Biochemist: One methionine on the target, the N-terminal domain-containing DjlA co-chaperone protein from Pseudomonadota, touches all three helices of our 69-residue minibinder.

The target reads: MLKKIQSFFEKNFMADSVNSVPDAHQLNLAASALLIEMVLQDDHIDEKEVVVVKKLLTDQFDLSIEEADNLYVLAEEEKHQATDYHQFTKLIADHYTQPQKVQLIESLWRVAFADQVLDKYEEHMIRRISDLIHVSHKDFIMTKHRVESE

The starting binder reads: MSVFKKILELSNEVEGGSDELKAEFFEFLLIAVFLIKKAGKNPEKQKKYLKIVKKQAEKLLKKVRKAKQ

Modelled complex:
Amino acid sequence: MLKKIQSFFEKNFMADSVNSVPDAHQLNLAASALLIEMVLQDDHIDEKEVVVVKKLLTDQFDLSIEEADNLYVLAEEEKHQATDYHQFTKLIADHYTQPQKVQLIESLWRVAFADQVLDKYEEHMIRRISDLIHVSHKDFIMTKHRVESE
Amino acid sequence: MSVFKKILELSNEVEGGSDELKAEFFEFLLIAVFLIKKAGKNPEKQKKYLKIVKKQAEKLLKKVRKAKQ
């Protein structure tokens, strides 16, 4: 079951980039991943709210009941695991100009410094995103320094 | 629920948009996930960052709808 959930995400976001424009289902899967992350950050959410969220996924996001259950289980079991941002970055890498990519990395630094504490996990994740969208190490460091000096 | 409703509206509207608008949608999702994870279990940060996510979703939704006119 868990390997099928992980394969489900990889298959749907690892589609052939030459012929791959996100279809409605892929957009809904990406939005569903965000919604599940939002739900799992709320420690006070109860089982009735979980049922409402799963119903939202099936009714509005066109997921099967099994898909919604499996995504929720995967996210709950891996909520502290490093997120593989590849599912979000492919279209950015293919369609953004280099200045737009650099500006995105700067925006991630602004988020990371928002509470004036930089976690080494956050820095690692920004570096991985930079690599995935082909931002140079020079620009990765330059954007960090620009935000840090503000 | 209002943040969820905005994200659903945005997902539906982006479907008919350009590849550039779809890339902006994925940028929005990436930043939103990053904000939510940074908030962690702190209720004050959760409220603050959800407001930011909602406002960003509203801005992008307006842009998508205008582009489809």

Structural biologist: That is target M38. All structures and binding outcomes here are computed, not measured. Throughout, the residues being mutated belong to the binder, and the partners they touch belong to the target.

Biochemist: The first step is F28→V, F34→M and K38→I. F28 grazes L34, F34 sits against L108, V111 and I126, and K38 forms salt bridges with D115 and E122. True or false: this variant binds less tightly than the start.

Structural biologist: True, far less tightly, by prediction. No reliable pose emerges, but isoleucine cannot pair with those two carboxylates, which may contribute.

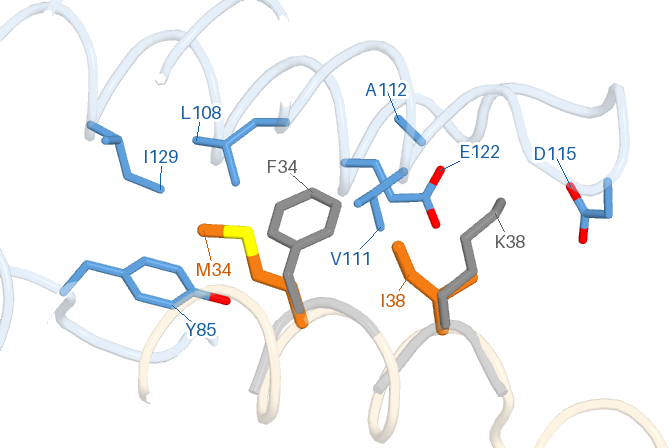
K38→I and F34→M overlaid on the starting pose, with old side chains gray, new ones orange, and target residues including V111, D115 and E122 blue. The close-ups each come from a single predicted structure, whose polar contacts are dashed; a bond that most other predictions lack is treated as absent in the text.

Biochemist: In helix 2, D19 touches V21 and H95, L29 meets A30, L34 and F88, and I36 meets M38 and Q41. Can I order D19→M, L29→M and I36→Y without worrying about losing binding?

Structural biologist: No, expect a steep drop. The pose is uncertain, though tyrosine might crowd M38.

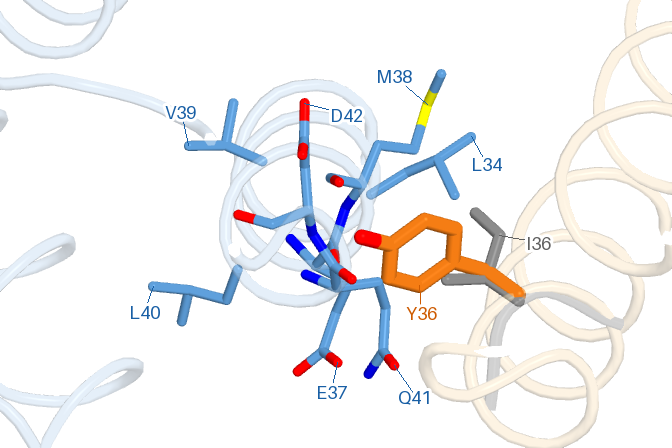
I36→Y overlaid on the starting pose, near target M38 and Q41.

Biochemist: V3 rests on M38, N12 brushes N28, and K38 holds its acidic pair. Is V3→L, N12→S and K38→M worse at binding than the best design so far?

Structural biologist: Yes, much worse in the prediction, with no dependable pose. Methionine approximates lysine's shape, so the missing charge is a suspect.

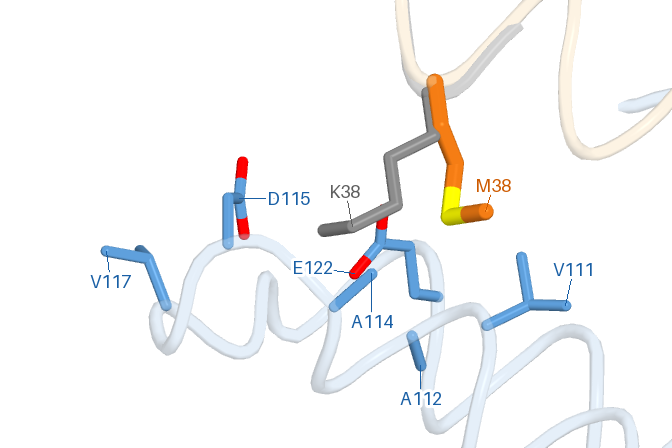
K38→M overlaid on the starting pose, near target D115 and E122.

Biochemist: S11 hydrogen-bonds to N28, E27 does so to Y96, and F34 lies against L108. Would swapping to S11→A, E27→Q and F34→M improve our hit?

Structural biologist: No, it's a predicted setback. The new contacts are too uncertain to explain it.

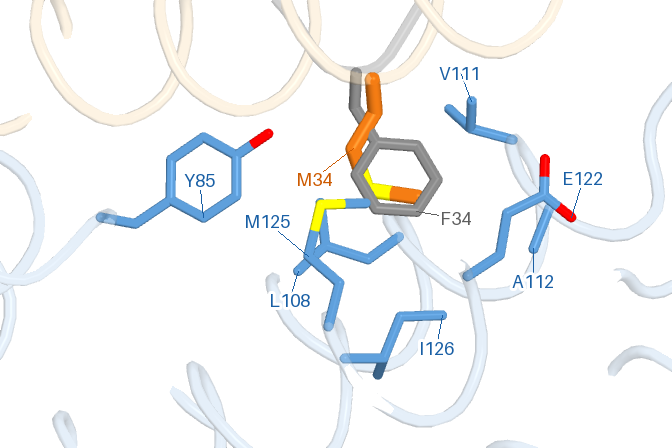
F34→M among target L108, V111 and I126.

Biochemist: Take D19→Y, E27→V and I36→Q, where the originals touch H95, Y96 and M38 respectively. Is that worth synthesizing for tighter binding?

Structural biologist: No, it's modelled to bind far worse. Its placement is unclear, but valine cannot hydrogen-bond to Y96, and glutamine may suit the greasy M38 poorly.

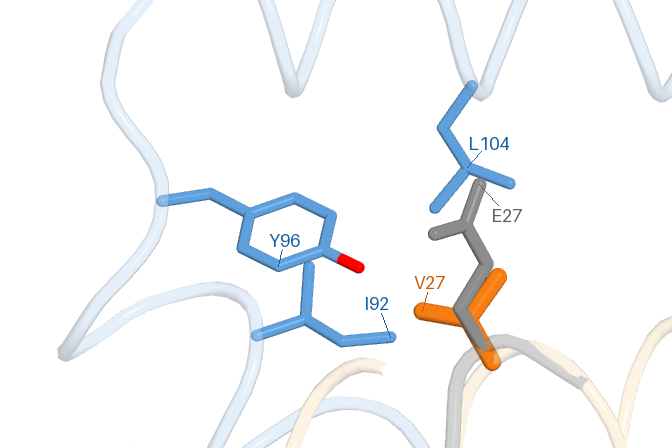
E27→V overlaid on the starting pose, near target Y96 and L104.

Biochemist: V3 touches M38, L8 meets Q60 and F61, and A23 nestles against L91 and Y96. True or false: V3→F, L8→V and A23→Q loosen binding.

Structural biologist: True, computed binding is weaker. Without a trustworthy pose, I can only suggest that glutamine needs more room than alanine's niche offers.

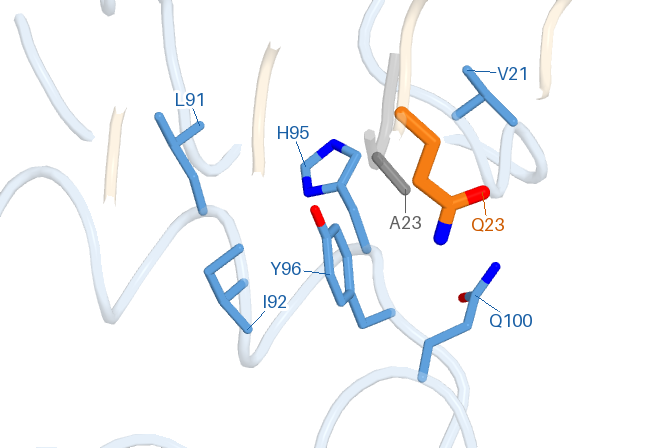
A23→Q beside target L91, H95 and Y96.

Biochemist: E15 lies on A24 and L27, A23 on L91, and L29 on F88. Can I safely order E15→W, A23→M and L29→V?

Structural biologist: No, predicted binding drops. The geometry is unresolved, though position 23 again grows and may be cramped.

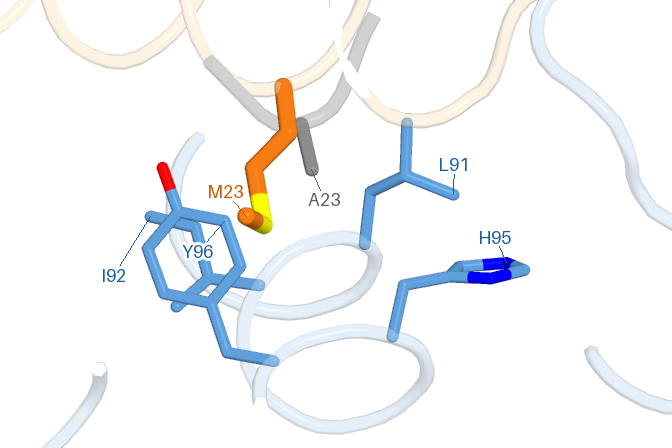
A23→M overlaid on the starting pose, near target L91 and Y96.

Biochemist: F4 contacts L35, M38 and L56, I36 also contacts M38, and K38 reaches D115 and E122. Is F4→L, I36→F and K38→Y a worse binder?

Structural biologist: Yes, far worse as modelled, with no settled pose. Lost salt bridges and reshaped packing around M38 could both matter.

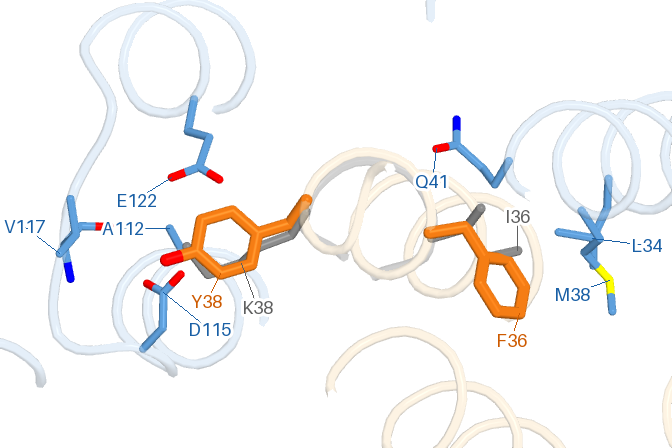
K38→Y and I36→F overlaid on the starting pose, near target M38, D115 and E122.

Biochemist: F4 sits by L35 and L56, I31 touches L104, and K41, in a loop, touches D43. Would switching to F4→R, I31→F and K41→H be an improvement?

Structural biologist: No, a large computed setback. I can't place this variant reliably, but arginine's charge probably suits that hydrophobic patch badly.

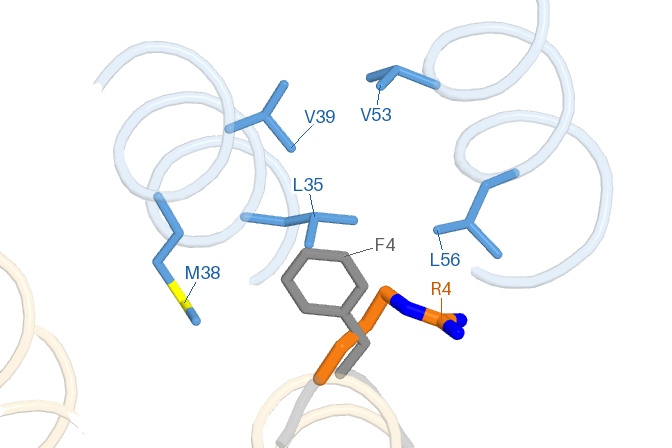
F4→R beside target L35, M38 and L56.

Biochemist: S11 bonds to N28, D19 touches V21, and L30 fits against Y85, F88 and I129. Is S11→Y, D19→M and L30→V worth making for tighter binding?

Structural biologist: No, expect much weaker binding. The pose is doubtful; the shorter valine might underfill the space beside those rings.

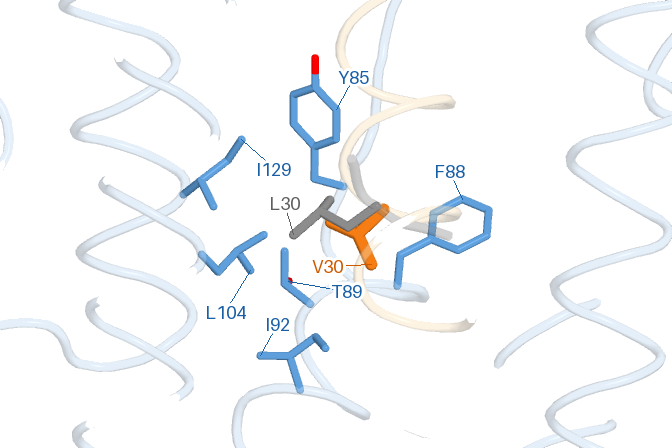
L30→V beside target Y85, F88 and I129.

Biochemist: A23 faces Y96, F26 contacts L27, F88 and L91, and K37 pairs with E37 and hydrogen-bonds to T83. True or false: A23→H, F26→M and K37→T weaken binding.

Structural biologist: True, according to the prediction. No clear arrangement appears, but threonine forfeits the salt bridge, and histidine may be too bulky.

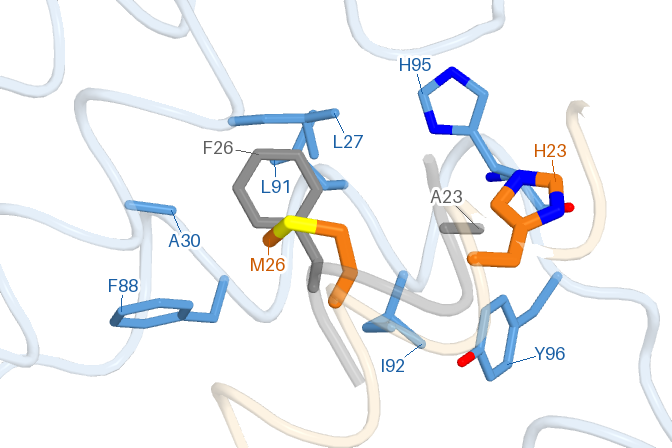
F26→M and A23→H near target F88, L91 and Y96.

Biochemist: F4 leans on L35, F34 on L108 and V111, and K41 on D43. Can I order F4→M, F34→Y and K41→N without sacrificing binding?

Structural biologist: No, binding is expected to fall. The contacts are uncertain, though burying tyrosine's hydroxyl in a mostly nonpolar pocket could be costly.

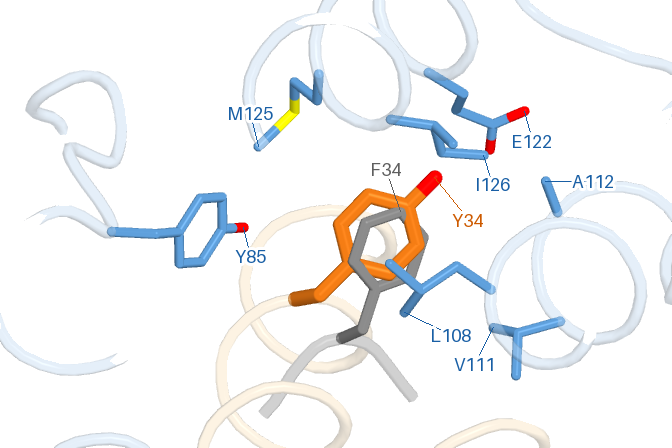
F34→Y among target L108, V111 and M125.

Biochemist: With S11 at N28, L30 at Y85 and F88, and I36 at M38, is S11→F, L30→W and I36→W worse than the best design so far?

Structural biologist: Yes, predicted binding is far worse, and no pose is convincing. Three larger side chains may hold the helices off the target.

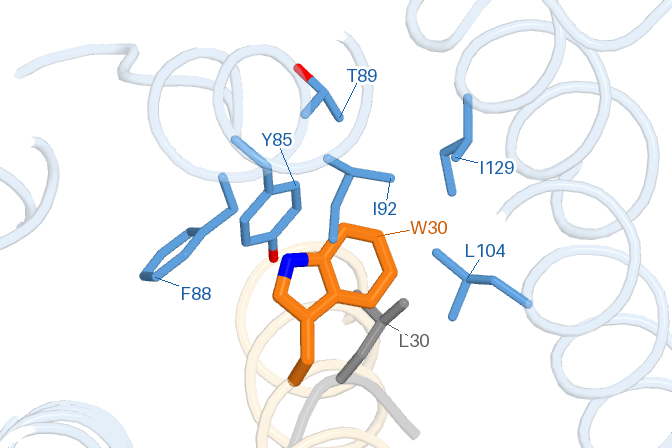
L30→W beside target Y85, F88 and I129.

Biochemist: E24 touches Y96, L29 touches L34 and F88, and K38 bridges D115 and E122. Would E24→V, L29→M and K38→M improve our hit?

Structural biologist: No, a major modelled setback, without a firm pose. Every variant lacking K38 fares very badly, which implicates its charge, though none changes it alone.

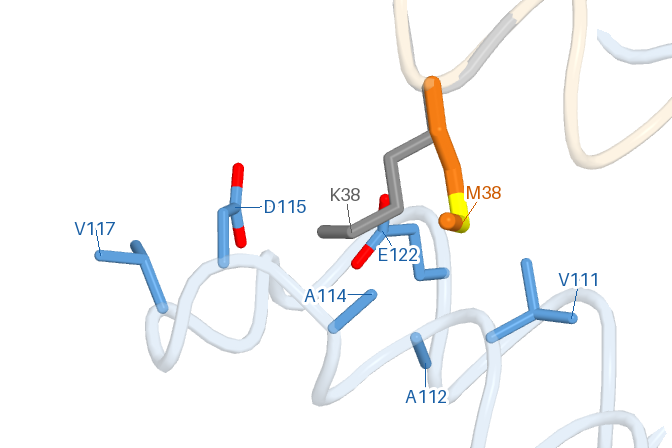
K38→M overlaid on the starting pose, near target A112, D115 and E122.

Biochemist: S11 meets N28, A23 meets L91 and Y96, and K37 meets E37. Is S11→T, A23→F and K37→Y worth synthesizing?

Structural biologist: No, it's predicted to bind far worse, so we keep the starting design. Its position is unresolved; crowding at 23 and lost charge at 37 are plausible causes.

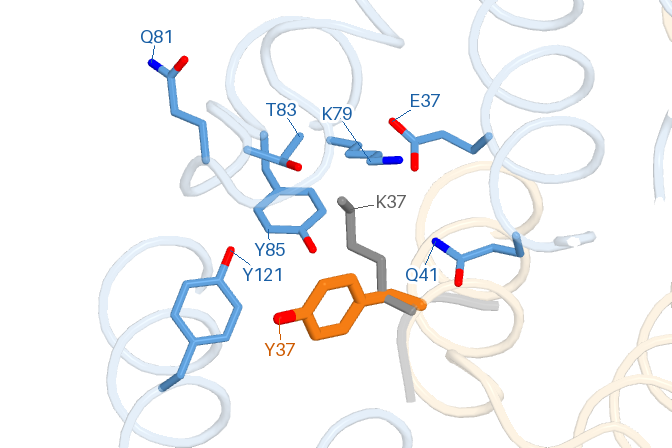
K37→Y overlaid on the starting pose, near target E37 and T83.

Biochemist: E15 rests on A24 and L27, V33 on L34, Y85 and F88, and K37 pairs with E37. True or false: E15→Q, V33→R and K37→R give looser binding.

Structural biologist: False; predicted binding is far tighter, and all three mutations carry forward. Q15 keeps its packing and hydrogen-bonds to N28, while binder S11 gives up that bond and touches F61. Both arginines form salt bridges with E37, and R33 also lies against Y85. Arginine probably suits a spot offering both a ring and an acid, but no single mutation can take the credit.

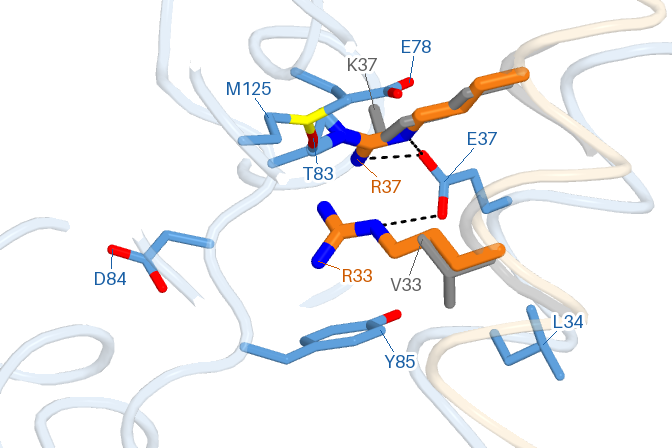
K37→R and V33→R near target E37, E78 and Y85.

Biochemist: In that design, F4 contacts L35, V39, V53 and L56, and I31 touches L104. K41 pairs with D43 and bonds to the backbone of L40 and Q41. Can I order F4→I, I31→F and K41→M without losing binding?

Structural biologist: No, computed binding falls sharply. I4 retains only L35, F31 shifts to V111, and M41 touches D43 without the salt bridge or backbone bonds. Thinner packing and lost polar anchoring probably both contribute.

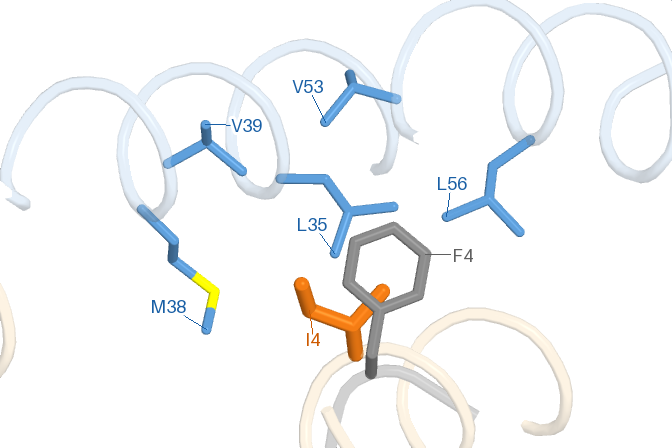
F4→I beside target L35, V39, V53 and L56.

Biochemist: F26 contacts P22, L27, F88 and L91, F34 contacts L108, V111, M125 and I126, and Y49, in helix 3, touches A114. Is F26→G, F34→M and Y49→F worse than the best design so far?

Structural biologist: No, it's predicted to be better, and all three are kept. G26 only grazes F88, while F49 stays on A114. M34 loses I126 but adds A112 and E122, perhaps because a flexible chain follows the pocket well. Yet F34→M also appears in two losing variants, so context seems to matter. The contacts don't explain why removing the F26 ring is tolerated.

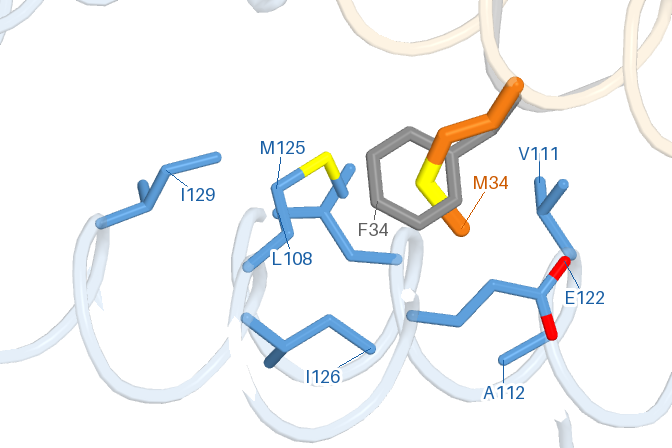
F34→M among target L108, V111, A112, E122 and M125.

Biochemist: Now L30 touches Y85, K41 pairs with D43, and F49 touches A114. Would swapping to L30→I, K41→R and F49→L improve our hit?

Structural biologist: No, it's a lateral change in the prediction, so these aren't kept. I30 adds L108, R41 preserves the salt bridge, and L49 has no lasting contact. Small gains and losses may cancel.

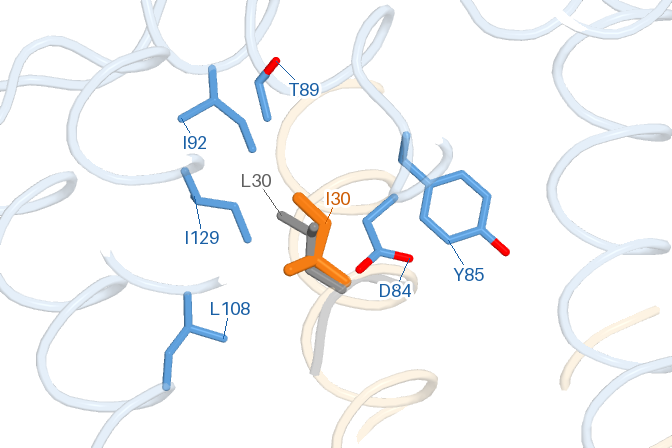
L30→I beside target Y85 and L108.

Biochemist: Which design is best overall?

Structural biologist: The one carrying E15→Q, V33→R and K37→R together with F26→G, F34→M and Y49→F. It has a confidently modelled interface and is predicted to bind far better than the start.

Its sequence is: MSVFKKILELSNEVQGGSDELKAEFGEFLLIARMLIRKAGKNPEKQKKFLKIVKKQAEKLLKKVRKAKQ

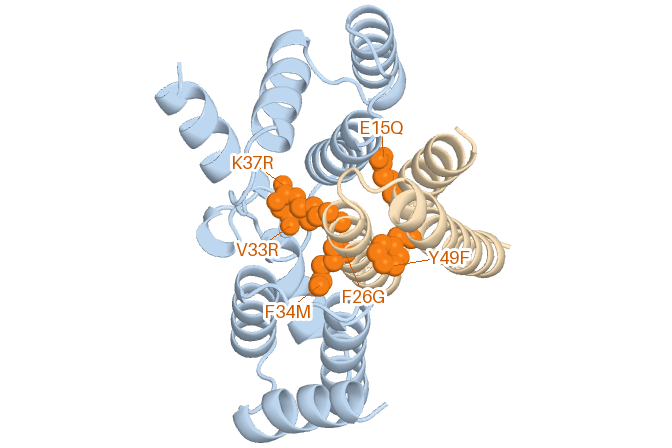
The final complex, with the target pale blue, the binder pale orange, and side chains that differ from the start as orange spheres.

Biochemist: So what does this target want from a binder?

Structural biologist: The predictions favor hydrophobic packing bordered by positive charges. On the binder, that means lysine at 38 for target D115 and E122, lysine or arginine at 41 for D43, and arginines at 33 and 37, which finally pair with D84 and E37 respectively. Binder Q15 and E27 supply hydrogen bonds to target N28 and Y96.

For packing, they favor phenylalanine at 4 against target L35, V39 and L56, a small alanine at 23, and medium nonpolar side chains at 29, 30, 34 and 36. Every step changes three residues, so each preference is an inference. With that caution, avoid removing the positive charge at 37, 38 or 41, replacing the ring at 4, enlarging 23, or putting bulky aromatics at 30 and 36.